Scientist: This site on phosphopantetheine adenylyltransferase from Clostridia mixes greasy side chains with charged and polar ones. How does a minibinder cover the first kind without stranding the second?

The target sequence is: MIAVYAGSFSPPTKGHLDIIRRAAAMFDEVVVAVLSQEAKRYLFSPEERREMLLEITKGLENVRVISDTGLLVDVVRREGADVIVRGLRNSSDLLFEMQMAEANRQIGNIETVFISCLPEYSMISSTIVRDCASHGAPIDSMVPQEIIGKIYAAYGYGPCAERKG

The starting binder is: DDDDDDDLEDYLFFLLEQANQGNEEDILIALSVLKKFFELKLGGGGSSSEIEKEVKDFLKKYFPDFYEKYKDLIKKFFKSQ

Predicted structure:
């Protein structure tokens, strides 16, 4: 079975990597899809986000990273995927996530597999990472080490987290 | 914008793009999900009119052609709620 894990990943986080690793242990192949919305603005280009994902997943031989601007259903079909994967952070999102999964099934004929987020990552989001990094605050607890420098560089800091803004 | 959860919002965009390629039933399903998203964002305490405003403002900002095309359907959806 092939799974698609789609998102903006701007930037990728330890939470995303945890879900990717666990999906890679369950599926024959995982396609991590960087999907960009034309109406939205992203701190990182699609290629920058793809490169960060490649760096943090390079030890996972059954993981591929692609970038696309098309429909999720077309990506799922083109990659020959059987399901999409979603991470579940907490119970407050559960009913909404179930409604969204049903909508994807009805509209796109896409099945969803949920992986419950590890407790230590449940409060991590790309939004929080960007907010902390923009102020020069530490982000090492939230993102893989390999991409820390690239995240700070987007805000004009040096390649390491020594300077605080 | 205070509770920007990129992962949830990404999937809303994916769903709305897909629904926009479909029929009126797909649109109504997508509107139900979007309504639920804003109910969650307002902590469950938002009035029906506040939630309707949030949905309309979101669609006007990110999916303006969709909003104009389905304006009457959106109005009908919220009247039936």
């Amino acid at each position: 079975m092939i799974a698609v894990y789609a998102g903006s990943f701007s930037p990728p986080t330890k939470g995303h990597l945890d879900i990717i690793r666990r999906a890679a242990a369950m599926f024959d192949e995982v396609v991590v899809a960087v999907l960009s919305q034309e109406a939205k603005r992203y701190l990182f280009s699609p290629e920058e986000r793809r490169e960060m994902l490649l760096e943090i997943t390079k030890g996972l031989e059954n993981v591929r990273v692609i970038s696309d601007t098309g429909l999720l259903v077309d990506v799922v079909r083109r990659e020959g995927a059987d399901v999409i994967v979603r991470g579940l952070r907490n119970s407050s999102d559960l009913l909404f996530e179930m409604q969204m999964a049903e909508a994807n099934r009805q509209i796109g004929n896409i099945e969803t597999v949920f992986i419950s987020c590890l407790p230590e990552y449940s409060m991590i989001s790309s939004t929080i990472v960007r907010d902390c990094a923009s102020h020069g605050a530490p982000i090492d607890s939230m993102v893989p080490q390999e991409i820390i420098g690239k995240i700070y560089a987007a805000y004009g800091y040096g390649p390491c987290a020594e300077r605080k803004g | 914008d205070d509770d920007d959860d990129d992962d949830l919002e990404d999937y809303l965009f994916f769903l709305l793009e897909q629904a926009n390629q479909g029929n009126e039933e797909d649109i109504l399903i997508a509107l139900s999900v979007l309504k639920k998203f804003f109910e969650l964002k307002l902590g469950g305490g938002g009035s029906s009119s506040e939630i309707e405003k949030e949905v309309k403002d979101f669609l006007k900002k990110y999916f303006p052609d969709f909003y104009e095309k389905y304006k009457d359907l959106i109005k009908k959806f919220f009247k039936s709620q």

Colleague: It begins with an acidic loop and two helices against the site. Every structure and binding outcome here is computed, not measured. Each mutant is compared with the reference, the best binder so far.

Scientist: Take Y11V with F13Y. Binder Tyr11 hydrogen-bonds to the backbone of target Ala6 and contacts Leu72, Ile84, Arg86 and Met100, while binder Phe13 rests on target Gln37 and Lys40. Good idea or bad?

Colleague: Bad; predicted binding drops sharply. The binder shifts, its Val11 keeping only target Met100 and its Tyr13 only Gln37. Valine is probably too short for this pocket, though either substitution could contribute.

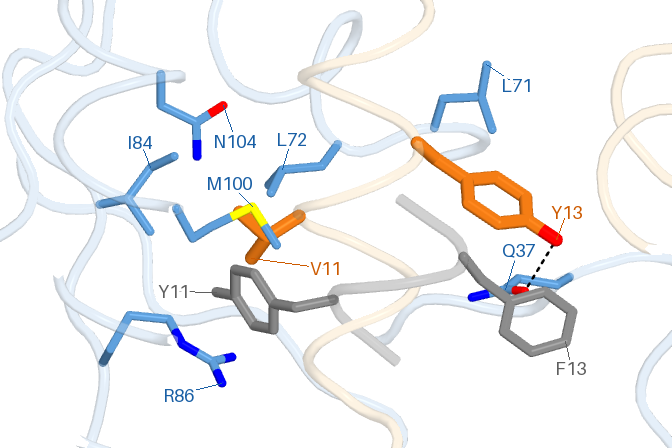
Y11V and F13Y near target Gln37, Arg86 and Met100, with old side chains gray, new ones orange and target residues blue. Here and below, any dashes link polar atoms that lie close in one sampled model; the description keeps to bonds found in a majority of the models.

Scientist: Determine whether predicted binding rises after I29F and V33S. Binder Ile29 touches target Ala103, Gln106 and Ile107; binder Val33 touches target Phe96, Gln99 and Met100.

Colleague: No, it falls steeply. No reliable bound arrangement emerges, so I can only suspect that a bulky ring and a polar serine suit this greasy helix face poorly.

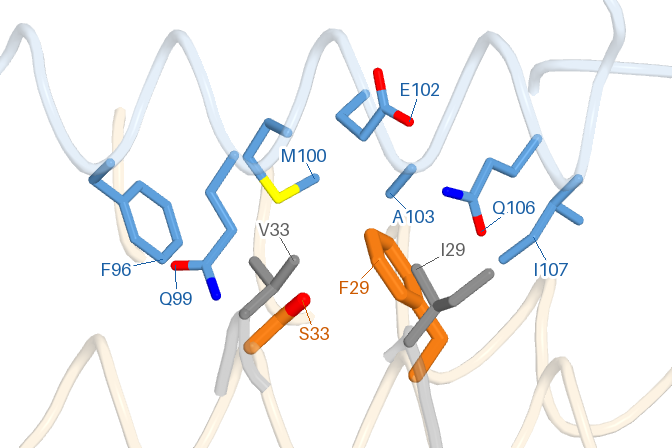
I29F and V33S with target Phe96, Met100, Ala103 and Ile107.

Scientist: Is the F14W, E17Y mutant worse than the reference? Binder Phe14 sits against target Ala6, Leu35, Gln37 and Leu72, and binder Glu17 grazes target Gln37 and Leu71.

Colleague: No, it is predicted to bind better, and becomes the reference. Binder Trp14 extends to target Thr69, Leu71 and Val75 and hydrogen-bonds to the Gly70 backbone, while binder Tyr17 hydrogen-bonds to target Gln37. The larger indole plausibly fills the pocket better and adds a donor, but the substitutions share the credit.

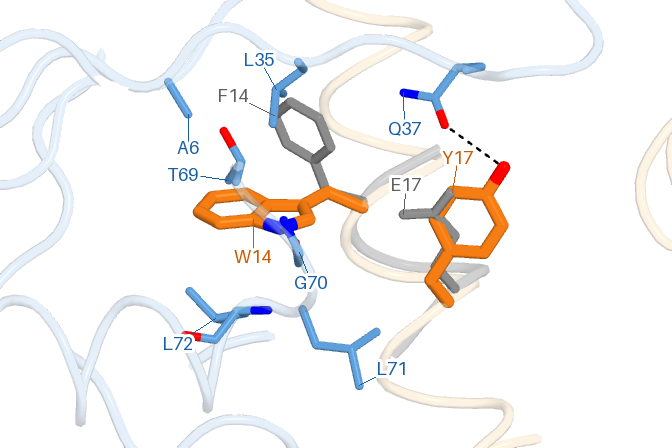
F14W and E17Y with target Leu35, Gln37, Gly70 and Leu72.

Scientist: What about D7Y with Y62Q, good or bad? Binder Asp7 hydrogen-bonds to target Ser8, Phe9 and His16, and binder Tyr62 leans on target Ala39.

Colleague: Bad, with a large predicted loss. The binder moves, its Tyr7 lies against target Gly7 and Arg86, and its Gln62 has no lasting partner. A ring probably cannot replace a compact carboxylate in that polar network.

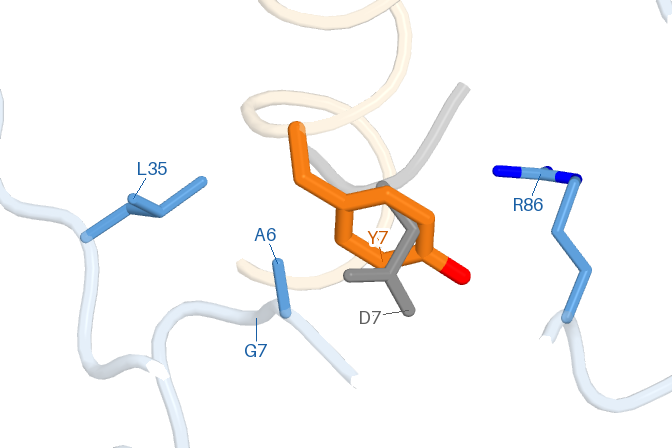
D7Y, with the old binder superposed, near target Gly7 and Arg86.

Scientist: Does predicted binding rise with Y11H and I29Y? Binder Tyr11 now contacts target Arg86 and Met100 and hydrogen-bonds to Asn104. Binder Ile29 still covers target Ala103, Gln106 and Ile107.

Colleague: No, it falls a long way. Binder His11 hydrogen-bonds to target Ala6 and Arg86 but leaves Met100 and Asn104, and binder Tyr29 retains only target Gln106. The new bonds apparently do not repay the lost nonpolar contact.

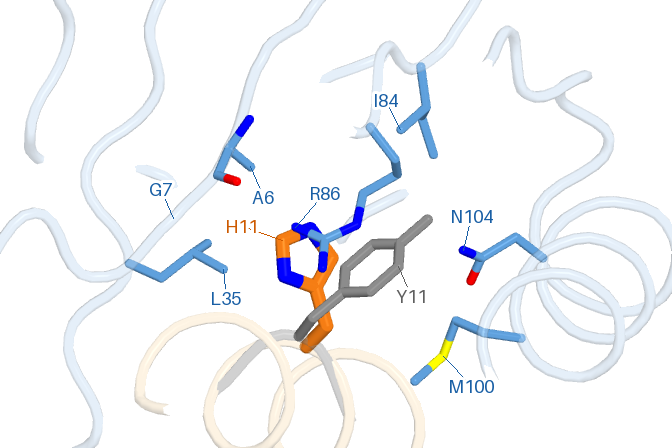
Y11H with target Ala6, Arg86, Met100 and Asn104.

Scientist: Is the E9Y, L15S mutant worse? Binder Glu9 forms a salt bridge with target Lys40, and binder Leu15 nestles against target Met100 and Ala103.

Colleague: Yes, it is predicted to be much worse. Its placement is too uncertain to read contacts from. Removing both a charge pair and a hydrophobic anchor may explain that.

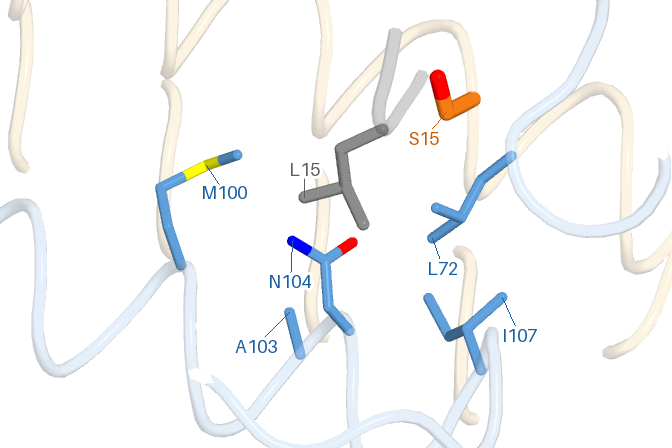
L15S, overlaid on the earlier pose, with target Met100 and Ala103.

Scientist: Consider D7E and Y11Q. Binder Asp7 bonds to target Ser8, Phe9 and His16, and binder Tyr11 spans target Arg86, Met100 and Asn104. Good idea or bad?

Colleague: Bad; modelled binding drops heavily. In a shifted pose, binder Glu7 holds only target His16. Binder Gln11 still touches target Met100 and hydrogen-bonds to Arg86 and Glu97. Preserving charge or hydrogen bonding seems insufficient when the shapes change.

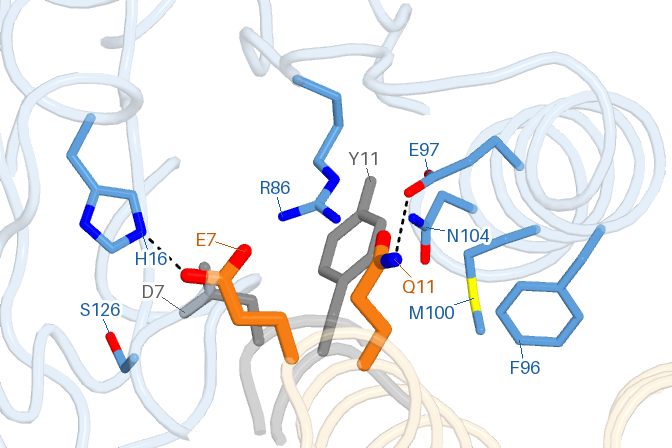
D7E and Y11Q with target His16, Arg86, Glu97 and Met100.

Scientist: Determine whether Y11N with Q18D raises predicted binding. Binder Tyr11 has those same partners, and binder Gln18 bonds to the target Val73 backbone and touches Ile107.

Colleague: No, it falls, though less severely than in the other position 11 mutants. Binder Asn11 bonds only to the target Ala6 backbone, and binder Asp18 keeps target Val73 but loses Ile107. Shorter side chains probably leave space unfilled. The contacts do not explain the milder penalty.

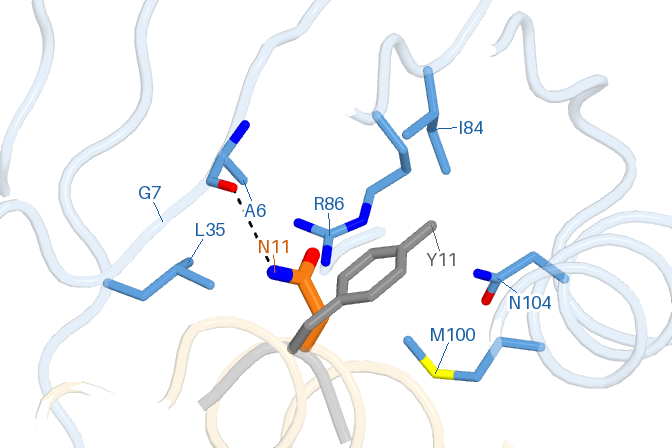
Y11N with target Ala6, Arg86, Met100 and Asn104.

Scientist: Is the D4A, Y17F mutant worse? The backbone of binder Asp4 hydrogen-bonds to target Thr127, and binder Tyr17 to target Gln37.

Colleague: No, it is predicted to be equivalent, so the reference stays. Binder Ala4 has no consistent contact, while binder Phe17 rests on target Gln37. Neither hydrogen bond looks essential.

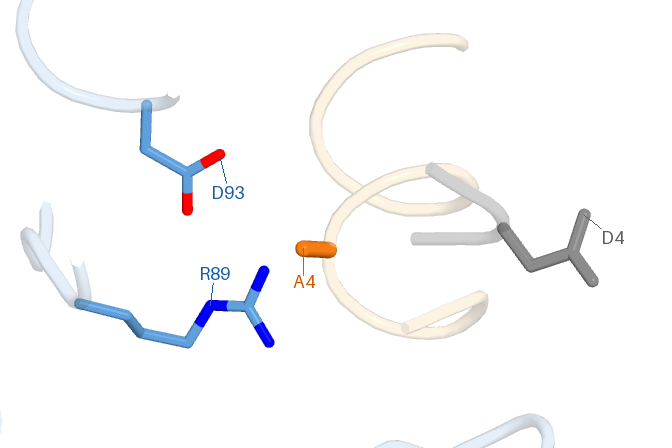
D4A, with the old binder superposed, near target Arg89 and Asp93.

Scientist: D2S with L15E: good or bad? Binder Asp2 has no regular partner, and binder Leu15 meets target Met100 and Ala103.

Colleague: Bad; expected affinity falls sharply. Binder Ser2 just brushes target Arg89. Binder Glu15 keeps target Met100 and bonds to Asn104, but loses Ala103. Putting a charge in greasy surroundings probably costs more than that bond returns.

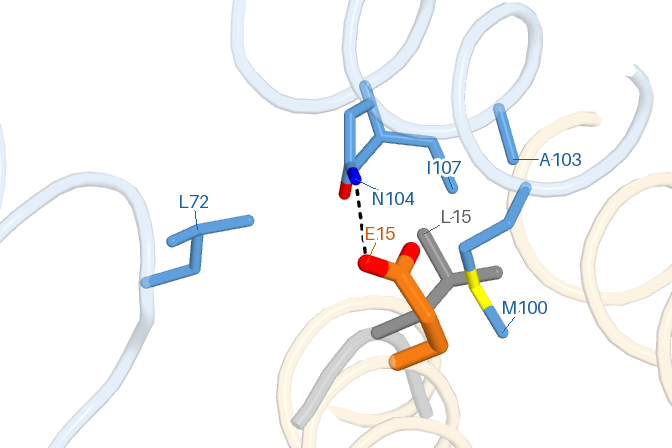
L15E with target Met100, Ala103 and Asn104.

Scientist: Does predicted binding rise after F13Y and A19T? Binder Phe13 lies on target Gln37 and Lys40, and binder Ala19 scarcely reaches target Ile107.

Colleague: No, it falls. Binder Thr19 settles against target Ile107, but binder Tyr13 again loses target Lys40, and binder Asp7 trades hydrogen bonds for a salt bridge with target Arg86. The added hydroxyl may fit poorly, although F13Y never appears alone.

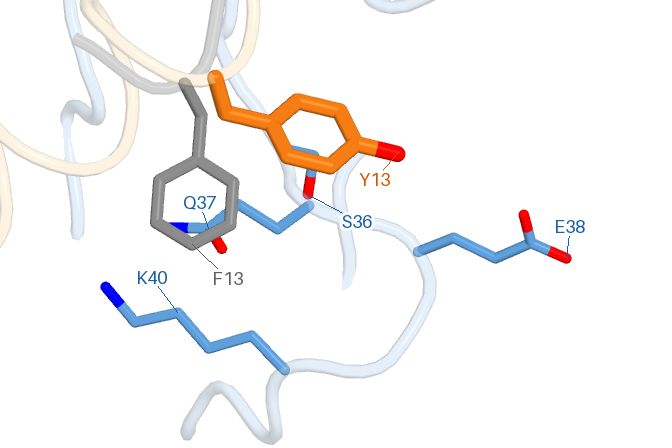
F13Y with target Gln37, Glu38 and Lys40.

Scientist: Is the D6E, D10P mutant worse? Binder Asp6 bonds to target Ser8 and pairs with Arg130. Binder Asp10 hydrogen-bonds to target Ser8 and Tyr42 and pairs with Lys40.

Colleague: Yes, far worse in the prediction, and the binder shifts. Its Glu6 keeps both partners, but its Pro10 touches only target Leu35. Proline is the likelier cause, since it removes the carboxylate and can distort a helix.

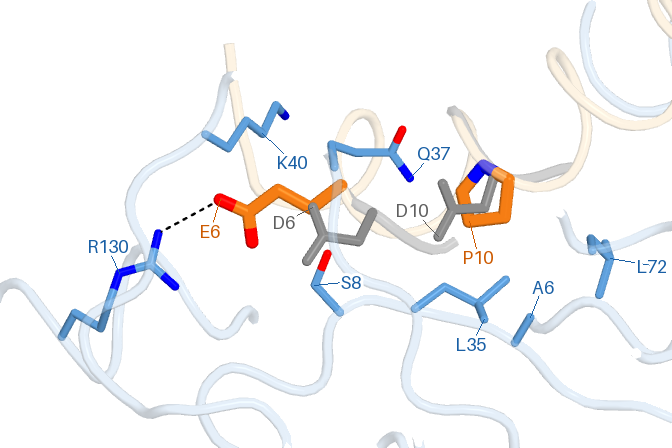
D6E and D10P, with the old binder superposed, near target Ser8, Lys40 and Arg130.

Scientist: Are S32A and L40V a good idea? Binder Ser32 bonds through its backbone to target Gln99, and binder Leu40 touches target Ser92 and Phe96.

Colleague: Neither good nor bad; predicted binding holds steady, and the reference stays. Binder Ala32 keeps the backbone bond, which needs no hydroxyl. Binder Val40 only skims its target neighbours, suggesting that this edge contact matters little.

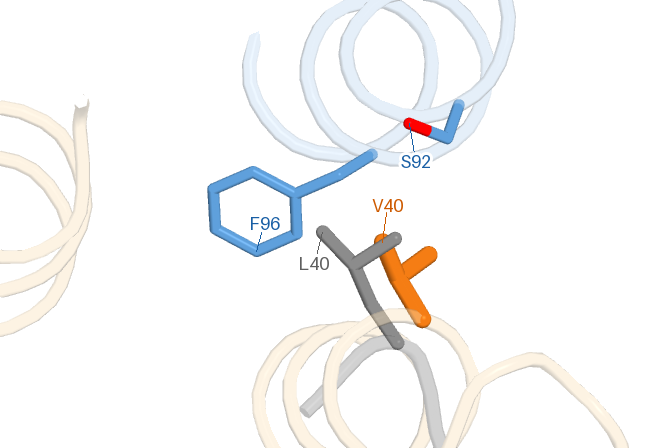
L40V with target Ser92 and Phe96.

Scientist: Determine whether predicted binding rises with F13M and K36F. Binder Phe13 contacts target Gln37 and Lys40, and binder Lys36 lies along target Phe96 and Gln99.

Colleague: Yes, it rises, making this the reference. Binder Met13 keeps both partners, and binder Phe36 adds target Leu95. A ring plausibly suits that nonpolar patch better than a charged lysine, though methionine may contribute too.

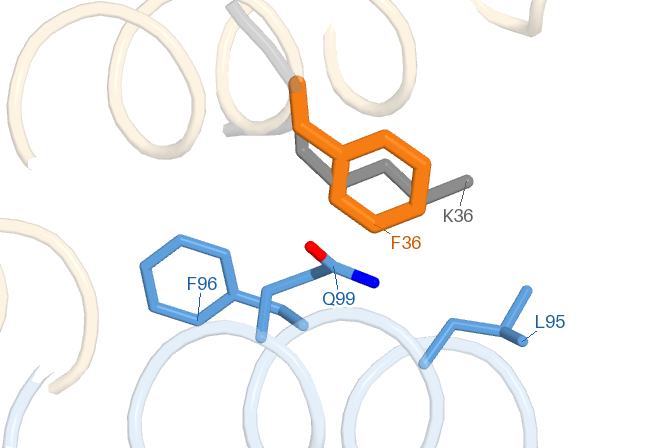
K36F with target Leu95, Phe96 and Gln99.

Scientist: Is the L8H, Q21R mutant worse? Binder Leu8 touches target Phe96, and binder Gln21 touches target Leu71.

Colleague: No, predicted binding is about equal, and the reference is unchanged. Binder His8 adds target Asp93 and binder Arg21 keeps target Leu71, while binder Val33 and Phe36 lose target Phe96. Gains and losses may cancel.

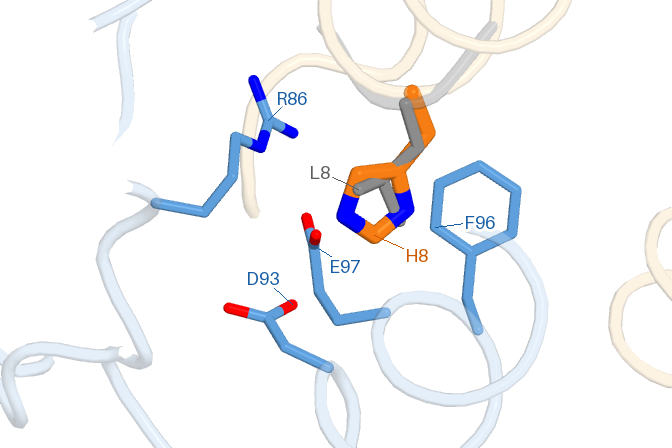
L8H with target Asp93 and Phe96.

Scientist: L12D with L15I: good or bad? Binder Leu12 covers target Phe96 and Met100, and binder Leu15 covers target Met100 and Ala103.

Colleague: Bad; predicted binding drops greatly. The pose changes, and neither new residue holds onto the target. Aspartate probably resists burial here, so isoleucine's own effect remains unclear.

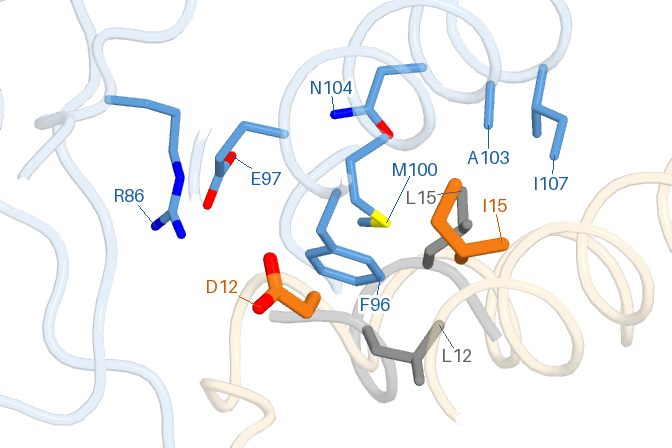
L12D and L15I with target Phe96, Met100 and Ala103.

Scientist: Which design comes out best overall?

Colleague: The one carrying F13M, F14W, E17Y and K36F. It is predicted to bind far better than the start, with a confidently modelled interface.

Its sequence is: DDDDDDDLEDYLMWLLYQANQGNEEDILIALSVLKFFFELKLGGGGSSSEIEKEVKDFLKKYFPDFYEKYKDLIKKFFKSQ

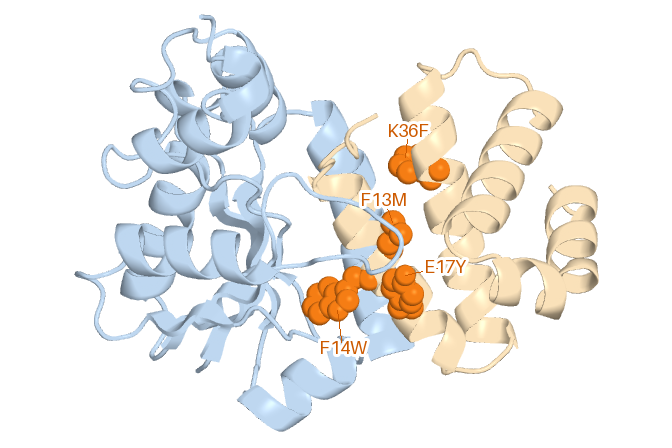
The final complex, with the target pale blue, the binder pale orange and side chains that differ from the start as orange spheres.

Scientist: So what does this target want from a binder?

Colleague: The predictions favor large rings in the central pockets: binder Tyr11 by target Arg86, Met100 and Asn104, and binder Trp14 by target Leu35, Gly70 and Leu72. Along the target helix from Leu95 to Ile107, they favor nonpolar side chains, namely binder Leu12, Leu15, Ile29, Val33 and Phe36. At the polar end, they favor binder Asp7 and Asp10 near target Ser8, with binder Glu9 and Met13 beside target Lys40.

Binder positions 4, 8, 21, 32 and 40 look tolerant, and 17 accepts phenylalanine or tyrosine. The predictions argue against smaller residues at 11, polar ones at 12 or 15, rings at 7 or 29, proline at 10 and tyrosine at 13. Because the substitutions come in pairs, each of these preferences is an inference.